Biochemist: What are we starting with?

The target, a bacterial polymer-forming cytoskeletal protein: MSRIDSSSPRTAMITDQVEIKGTLAFDGSLEFNGIFEGEIISQGTLTIGSEAVIKAEIQAAKVIIRGKVQGNIIATESVEVCDKAELFGDVQTAKFIVAEAAVFRGRSDPIDGKSAAPEFAPVFRRLTPAPKSR

The starting nanobody: QVQLVESGGGLVRPGGSLRLSCAASGSTFSDYSFGWYRQAPGKQRELVARIFSLGGTYYADSVKGRFTISRDNAKNAVYLQMNSLKPEDTAVYYCNAKGFYRPGEDYWGQGTQVTVSS

The predicted pose of the binder on its target:
């Protein structure tokens, strides 16, 4: 094991001063705050920080997006697009949450390929610049 | 425009092996990620394995160590080698392709039956 001990409830963190191209694979939880292009593959949780800019195909259990993502996401458990986050691409997941001030453009499908899109997707009435909260 | 045709399914005893093939048509094969999904009677379809354009792979926990996904870009083919098969692996197996940077490009084959029974 050449990485952080995944037996603890810690999150590995990559800061906003890092740019990576290629395939990033990890166990456990990772918060990514830099610039990435390529593929991200995990059995665990990926958190994309508010400063992050991601251009990637993503496979994980859970994906939490606070920054900007272009690419497709397959998350076996959940995807959350938080306030002010942007996601351009398709999502396949069991649970899909899009915050009121988030931008999502793409399709969302359940992991089984037959169910309707998650009912938590916001209506497109908020595709203009997001209003200030409240 | 990707068309996917699966083959290689069949009846096999527990502990046996099968190799599934997915033939893909399209000039952009190398830009796609490919996955194998399965659906057993009365159950939801589940992801089994996925291979990405740069060669990264993902496996569901239930098949890790027994199944291997691979791709051959020269032959426009994706394979799933299934070893140490169990009755729980019985399902229709589907090939899926998704285009990188191409939202809405999501293609499915028609499936191939795998039955593991004594």
């Amino acid at each position: 094991m050449s990485r952080i001990d995944s037996s603890s409830p810690r999150t590995a963190m990559i800061t906003d001063q890092v740019e990576i191209k290629g395939t990033l694979a990890f166990d456990g939880s990772l918060e990514f705050n830099g610039i990435f292009e390529g593929e991200i593959i995990s059995q665990g949780t990926l958190t994309i920080g508010s400063e992050a800019v991601i251009k990637a195909e993503i496979q994980a259990a859970k994906v939490i997006i606070r920054g900007k993502v272009q690419g497709n996401i397959i998350a076996t458990e959940s995807v959350e697009v938080c306030d002010k986050a942007e996601l351009f691409g398709d999502v396949q997941t069991a649970k899909f949450i899009v915050a009121e001030a988030a931008v999502f453009r793409g399709r969302s499908d359940p992991i089984d390929g037959k169910s309707a899109a998650p009912e938590f997707a916001p209506v497109f009435r908020r595709l203009t610049p997001a209003p200030k909260s409240r | 425009q990707v068309q996917l045709v699966e083959s290689g399914g069949g009846l096999v005893r527990p502990g046996g092996s099968l190799r599934l093939s997915c033939a893909a048509s399209g000039s952009t094969f190398s830009d796609y990620s490919f996955g194998w999904y399965r659906q057993a009677p009365g159950k939801q379809r589940e992801l089994v394995a996925r291979i990405f354009s740069l060669g990264g792979t993902y496996y569901a926990d239930s098949v890790k160590g027994r199944f291997t996904i691979s791709r051959d870009n020269a032959k426009n083919a994706v394979y799933l080698q299934m070893n140490s098969l169990k009755p729980e692996d019985t399902a229709v197996y589907y090939c899926n392709a998704k285009g990188f940077y191409r939202p809405g490009e999501d293609y499915w084959g028609q499936g191939t039956q795998v039955t593991v029974s004594s």

Structural biologist: The nanobody sits mainly on the target's strands. Its CDR2 covers target Glu39, Ile41, Glu57 and Gln59, its CDR3 reaches Lys55, Asn72, Asp90 and Arg107, and its framework meets Gln92. Numbering is sequential along each chain. Every structure and outcome here comes from prediction, with no binding measured.

Biochemist: Take a mutant with Tyr101 to Asn and Gly104 to Asn, both in CDR3.

Structural biologist: Computed binding goes down sharply, and no reliable pose emerges. Tyr101 rested against target Lys55 and Gln70, while the Gly104 backbone hydrogen-bonded to Asp90. Losing the ring or crowding that backbone could each be responsible. The starting design remains the incumbent, our best so far.

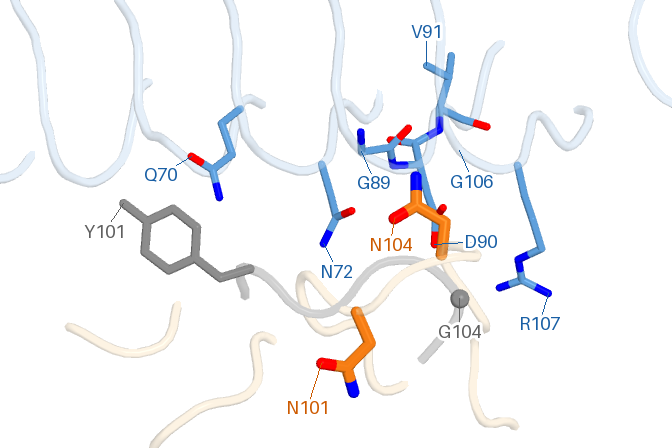
Gly104 to Asn and Tyr101 to Asn on the earlier pose near target Gln70 and Asp90, with old side chains gray, new ones orange and target residues blue. These views use one predicted model apiece and draw its polar contacts as dashes; a bond that most other predictions lack is treated as absent in the text.

Biochemist: What about Ser53 to Thr in CDR2, with Asp106 to Glu in CDR3?

Structural biologist: This mutant comes out ahead in the prediction and becomes the incumbent. Ser53 made a backbone hydrogen bond to target Glu39; threonine instead touches Glu57 and bonds to it through backbone and side chain. Glu106 keeps the salt bridge to target Arg107, though near the like-charged Asp109. The pose also shifts, bringing binder Phe52 against Ile58 and Ile74, so neither mutation alone can be credited.

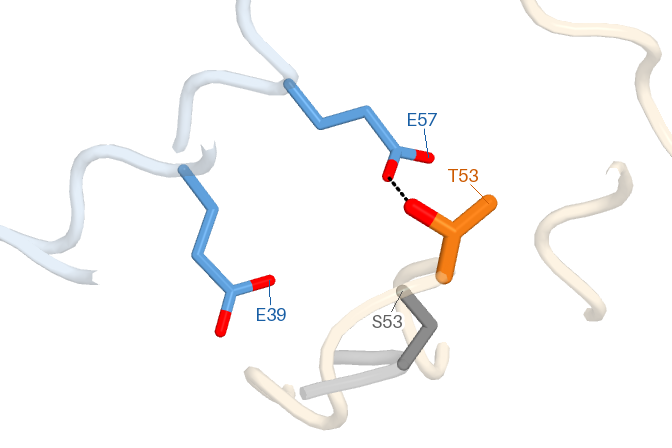
Ser53 to Thr, with target Glu39 and Glu57.

Biochemist: And Phe52 to Tyr with Leu54 to Val, both in CDR2?

Structural biologist: It falls far behind in the prediction, with no dependable placement. Phe52 lay across target Glu39, Ile41, Glu57, Ile58, Gln59 and Ile74, and Leu54 against Gly38 and Glu39. An added hydroxyl may not fit that snug site, or valine may be too short.

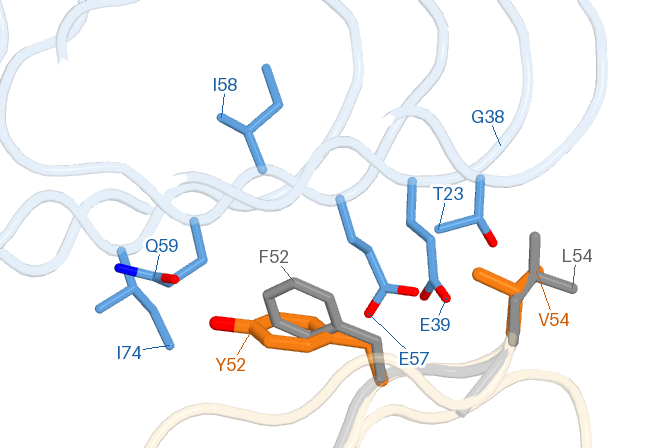
Phe52 to Tyr and Leu54 to Val on the earlier pose, near target Gly38, Glu39, Ile58 and Ile74.

Biochemist: How does Ser33 to Phe in CDR1 fare with Gly99 to Asp in CDR3?

Structural biologist: Computed binding goes down steeply, and the arrangement becomes uncertain. Ser33 hydrogen-bonded to target Glu57, and the Gly99 backbone to Asn72. Both replacements add bulk where small residues approached closely, which plausibly crowds the interface.

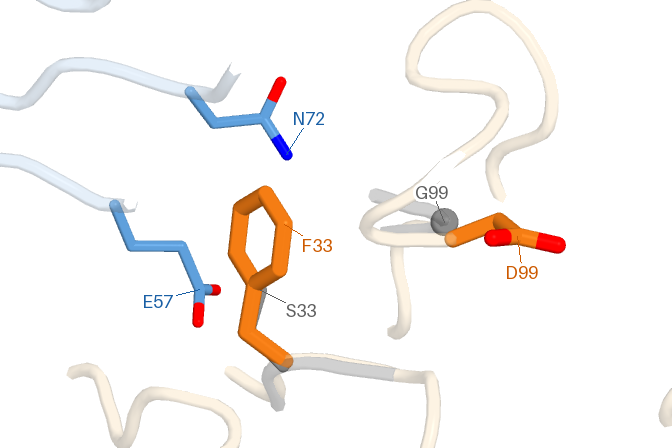
Ser33 to Phe and Gly99 to Asp on the earlier pose, with target Glu57 and Asn72.

Biochemist: Suppose we make Tyr58 to Met in CDR2 and Gly104 to Ala.

Structural biologist: That comes out well behind in the prediction, without a trustworthy pose. Tyr58 covered target Gln59, Ile74 and Ile111, which flexible methionine may do poorly. Alanine could also disturb the backbone bond from position 104 to target Asp90.

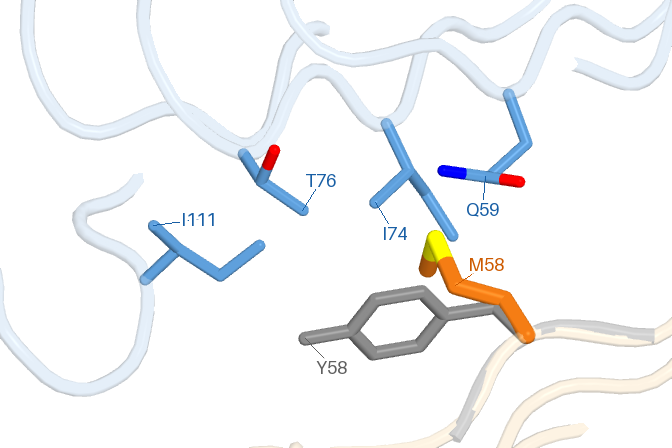
Tyr58 to Met on the earlier pose, with target Gln59, Ile74 and Ile111.

Biochemist: What happens with Phe100 to Arg and Pro103 to Glu in CDR3?

Structural biologist: Computed binding goes up, and both mutations carry forward. Phe100 touched target Lys55, Ala56, Glu57 and Gly71; arginine keeps only Glu57. Glu103 retains proline's contacts with target Phe88, Gly89 and Arg105 and adds Gly106. Meanwhile binder Tyr101 gains contact with Ala56 and Gln70. Each new charge lies by an opposite one, which may help, although neither forms a salt bridge.

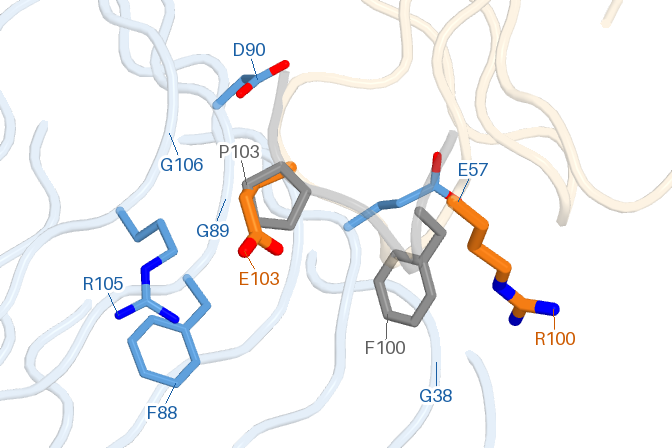
Pro103 to Glu and Phe100 to Arg, with target Glu57, Phe88 and Arg105.

Biochemist: And Gly55 to Ser alone, in CDR2?

Structural biologist: It comes out ahead in the prediction, making it the new incumbent. Glycine only grazed target Glu39, whereas Ser55 makes a backbone hydrogen bond to it, and binder Thr53 gains one too. Serine probably steadies the turn in a shape that presents its backbone to Glu39.

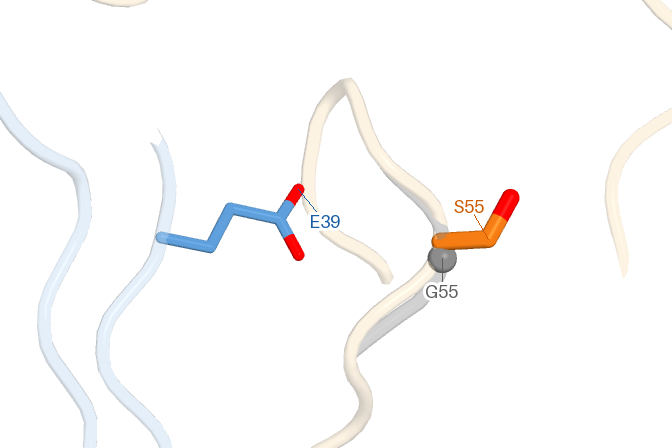
Gly55 to Ser, with target Glu39.

Biochemist: What does Ser33 to Phe do alongside Glu103 to Ser?

Structural biologist: There is a large drop in computed binding. Ser33 hardly reached target Glu57, while phenylalanine presses on Glu57 and Asn72. Ser103 trades the packing around target Phe88 and Arg105 for a hydrogen bond to Asp90. The pose shifts, and binder Phe52 loses Ile58 and Ile74, so the new contacts may come at the expense of more useful ones.

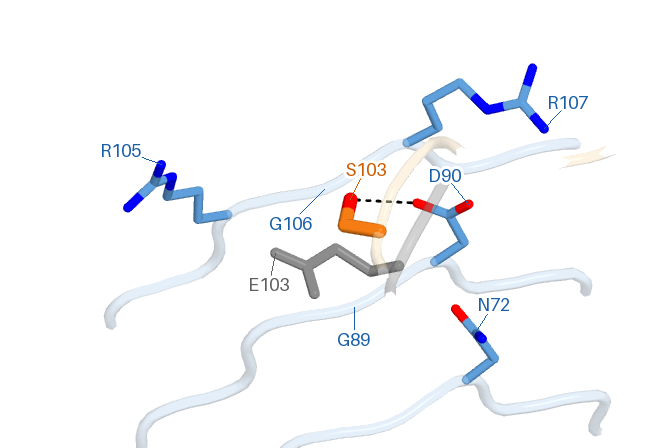
Glu103 to Ser, with the old binder laid onto the new pose, near target Asp90 and Arg105.

Biochemist: How about Phe52 to Asn by itself?

Structural biologist: The mutant ends up far behind in the prediction, with no settled pose. A small polar amide presumably cannot replace a ring spanning target Ile41, Ile58, Ile74 and their polar neighbours. This time the loss belongs to position 52 alone.

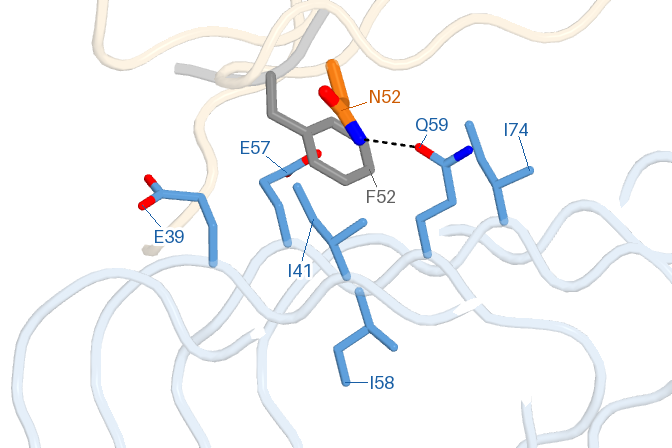
Phe52 to Asn, with target Ile41, Glu57, Ile58 and Ile74.

Biochemist: And Gly104 to Leu alone?

Structural biologist: Computed binding goes down a long way. The glycine backbone bonded to target Asp90 and Arg107, but leucine holds no lasting contact. The pose moves, and binder Tyr101 loses its hydrogen bonds to Lys55 and Gln70. The loop seems to need glycine's compactness or flexibility, consistent with the asparagine and alanine mutants.

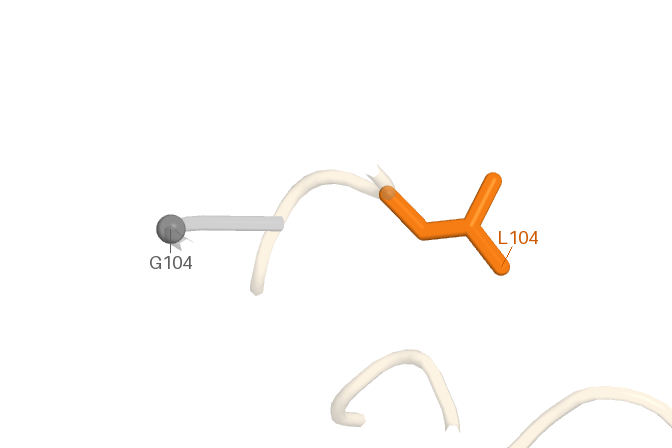
Gly104 to Leu, with the old binder laid onto the new pose and no target residue near enough to draw.

Biochemist: What of Leu54 to Lys with Tyr101 to Met?

Structural biologist: Together they come out far behind in the prediction. Lys54 keeps the backbone bond and packing with target Glu39, but loses Gly38 and gains no salt bridge. Met101 still touches target Lys55 and Gln70, yet loses Ala56 and tyrosine's hydrogen bond to the Lys55 backbone. Either loss could matter.

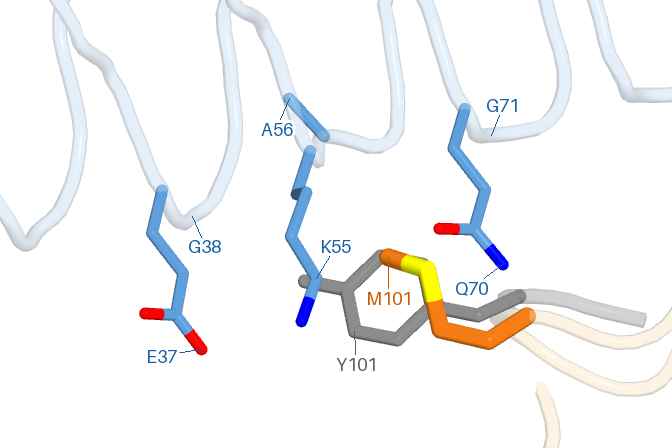
Tyr101 to Met, with target Lys55, Ala56 and Gln70.

Biochemist: Suppose two positions revert, Thr53 to Ser and Glu103 to Pro.

Structural biologist: Computed binding is essentially unchanged, and the incumbent stays. Ser53 preserves the hydrogen bonds to target Glu39 and Glu57, giving up only some packing. Pro103 still lies against target Phe88, Gly89 and Arg105. Unless the effects cancel, neither threonine's methyl nor glutamate's charge seems essential here.

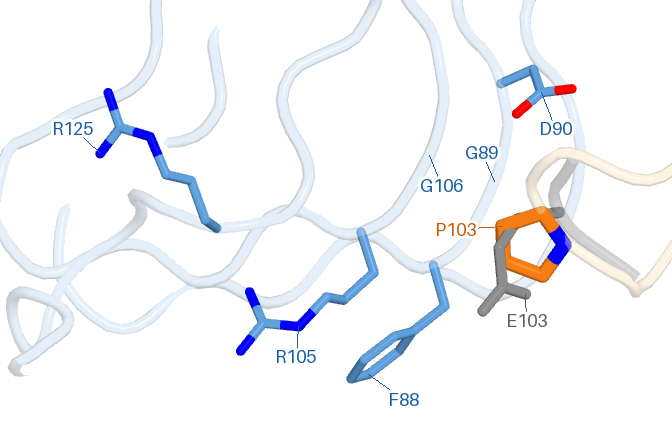
Glu103 to Pro, with target Phe88, Gly89 and Arg105.

Biochemist: What does Ser33 to Asp do on its own?

Structural biologist: It sends computed binding down sharply, leaving no credible pose. Serine only brushed target Glu57, but aspartate would put a negative charge beside that carboxylate, so repulsion is likely. With the phenylalanine mutants, this suggests a position that needs to stay small and neutral.

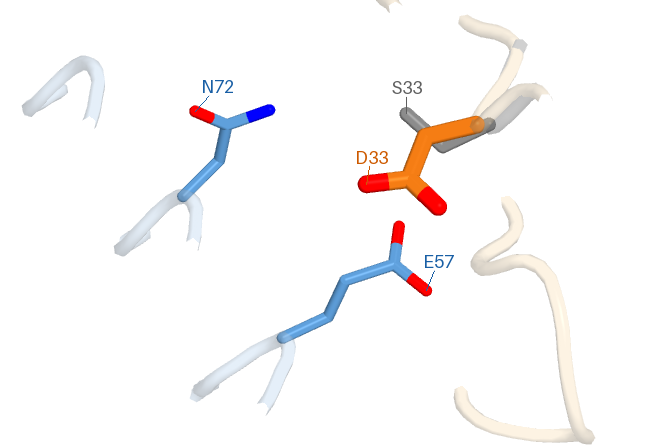
Ser33 to Asp on the earlier pose, with target Glu57 and Asn72.

Biochemist: And Thr53 to Arg with Gly56 to Ile, in CDR2?

Structural biologist: The prediction puts that far behind and cannot place it confidently. Thr53 bonded to target Glu39 and Glu57, and the Gly56 backbone to Glu39. Arginine's charge might suit those glutamates, but either bulky replacement could distort the turn.

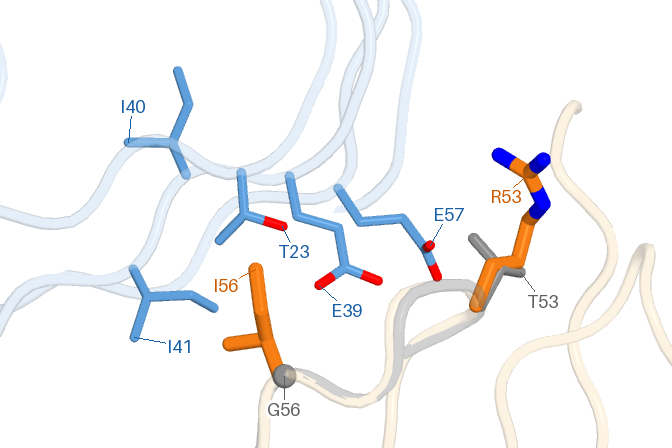
Thr53 to Arg and Gly56 to Ile on the earlier pose, with target Glu39, Ile41 and Glu57.

Biochemist: How does Lys98 to Thr in CDR3 do?

Structural biologist: Computed binding goes down, though less drastically. Lys98 formed a salt bridge with target Asp90, whereas short, neutral threonine merely skims Asn72. The missing charge pair is the likely cause.

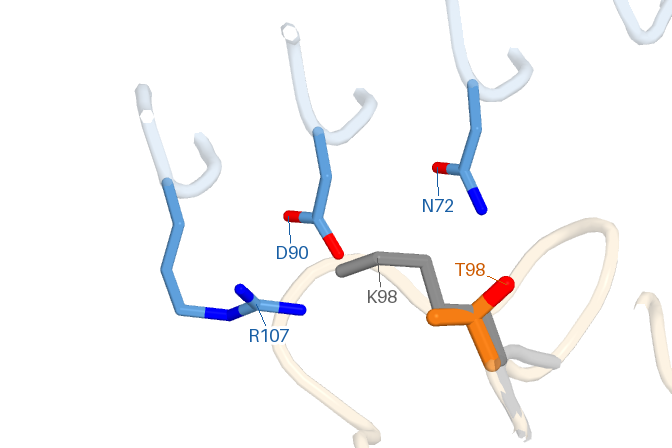
Lys98 to Thr, with target Asn72, Asp90 and Arg107.

Biochemist: So which design is best overall?

Structural biologist: The one carrying Ser53 to Thr, Gly55 to Ser, Phe100 to Arg, Pro103 to Glu and Asp106 to Glu. It comes out far ahead of the start in the prediction, with a confidently modelled interface.

Its sequence: QVQLVESGGGLVRPGGSLRLSCAASGSTFSDYSFGWYRQAPGKQRELVARIFTLSGTYYADSVKGRFTISRDNAKNAVYLQMNSLKPEDTAVYYCNAKGRYREGEEYWGQGTQVTVSS

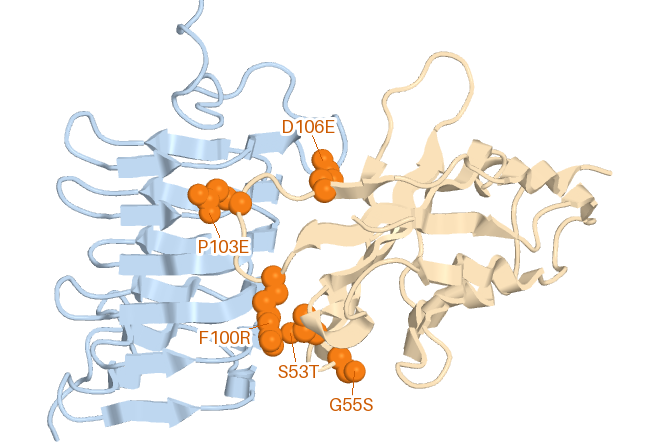
The whole final complex, with the target pale blue, the binder pale orange and side chains that differ from the start as orange spheres.

Biochemist: What does this target want from a binder?

Structural biologist: In CDR2, the predictions favor phenylalanine at 52 over target Ile41, Ile58 and Ile74, then a turn whose backbone bonds to Glu39. That turn does well with threonine or serine at 53, reaching target Glu57, and serine at 55.

In CDR3, they favor lysine at 98 for target Asp90, and glycine at 104 to bring the backbone against Asp90 and Arg107. The best design also has arginine at 100 by target Glu57, glutamate or equally proline at 103 against Phe88, and an acid at 106 pairing with Arg107.

Binder Leu54, Gly56, Tyr58, Gly99 and Tyr101 look worth keeping, though they were only changed in pairs. The predictions argue against bulk or negative charge at 33, replacing the ring at 52, removing the charge at 98, and adding a side chain at 104.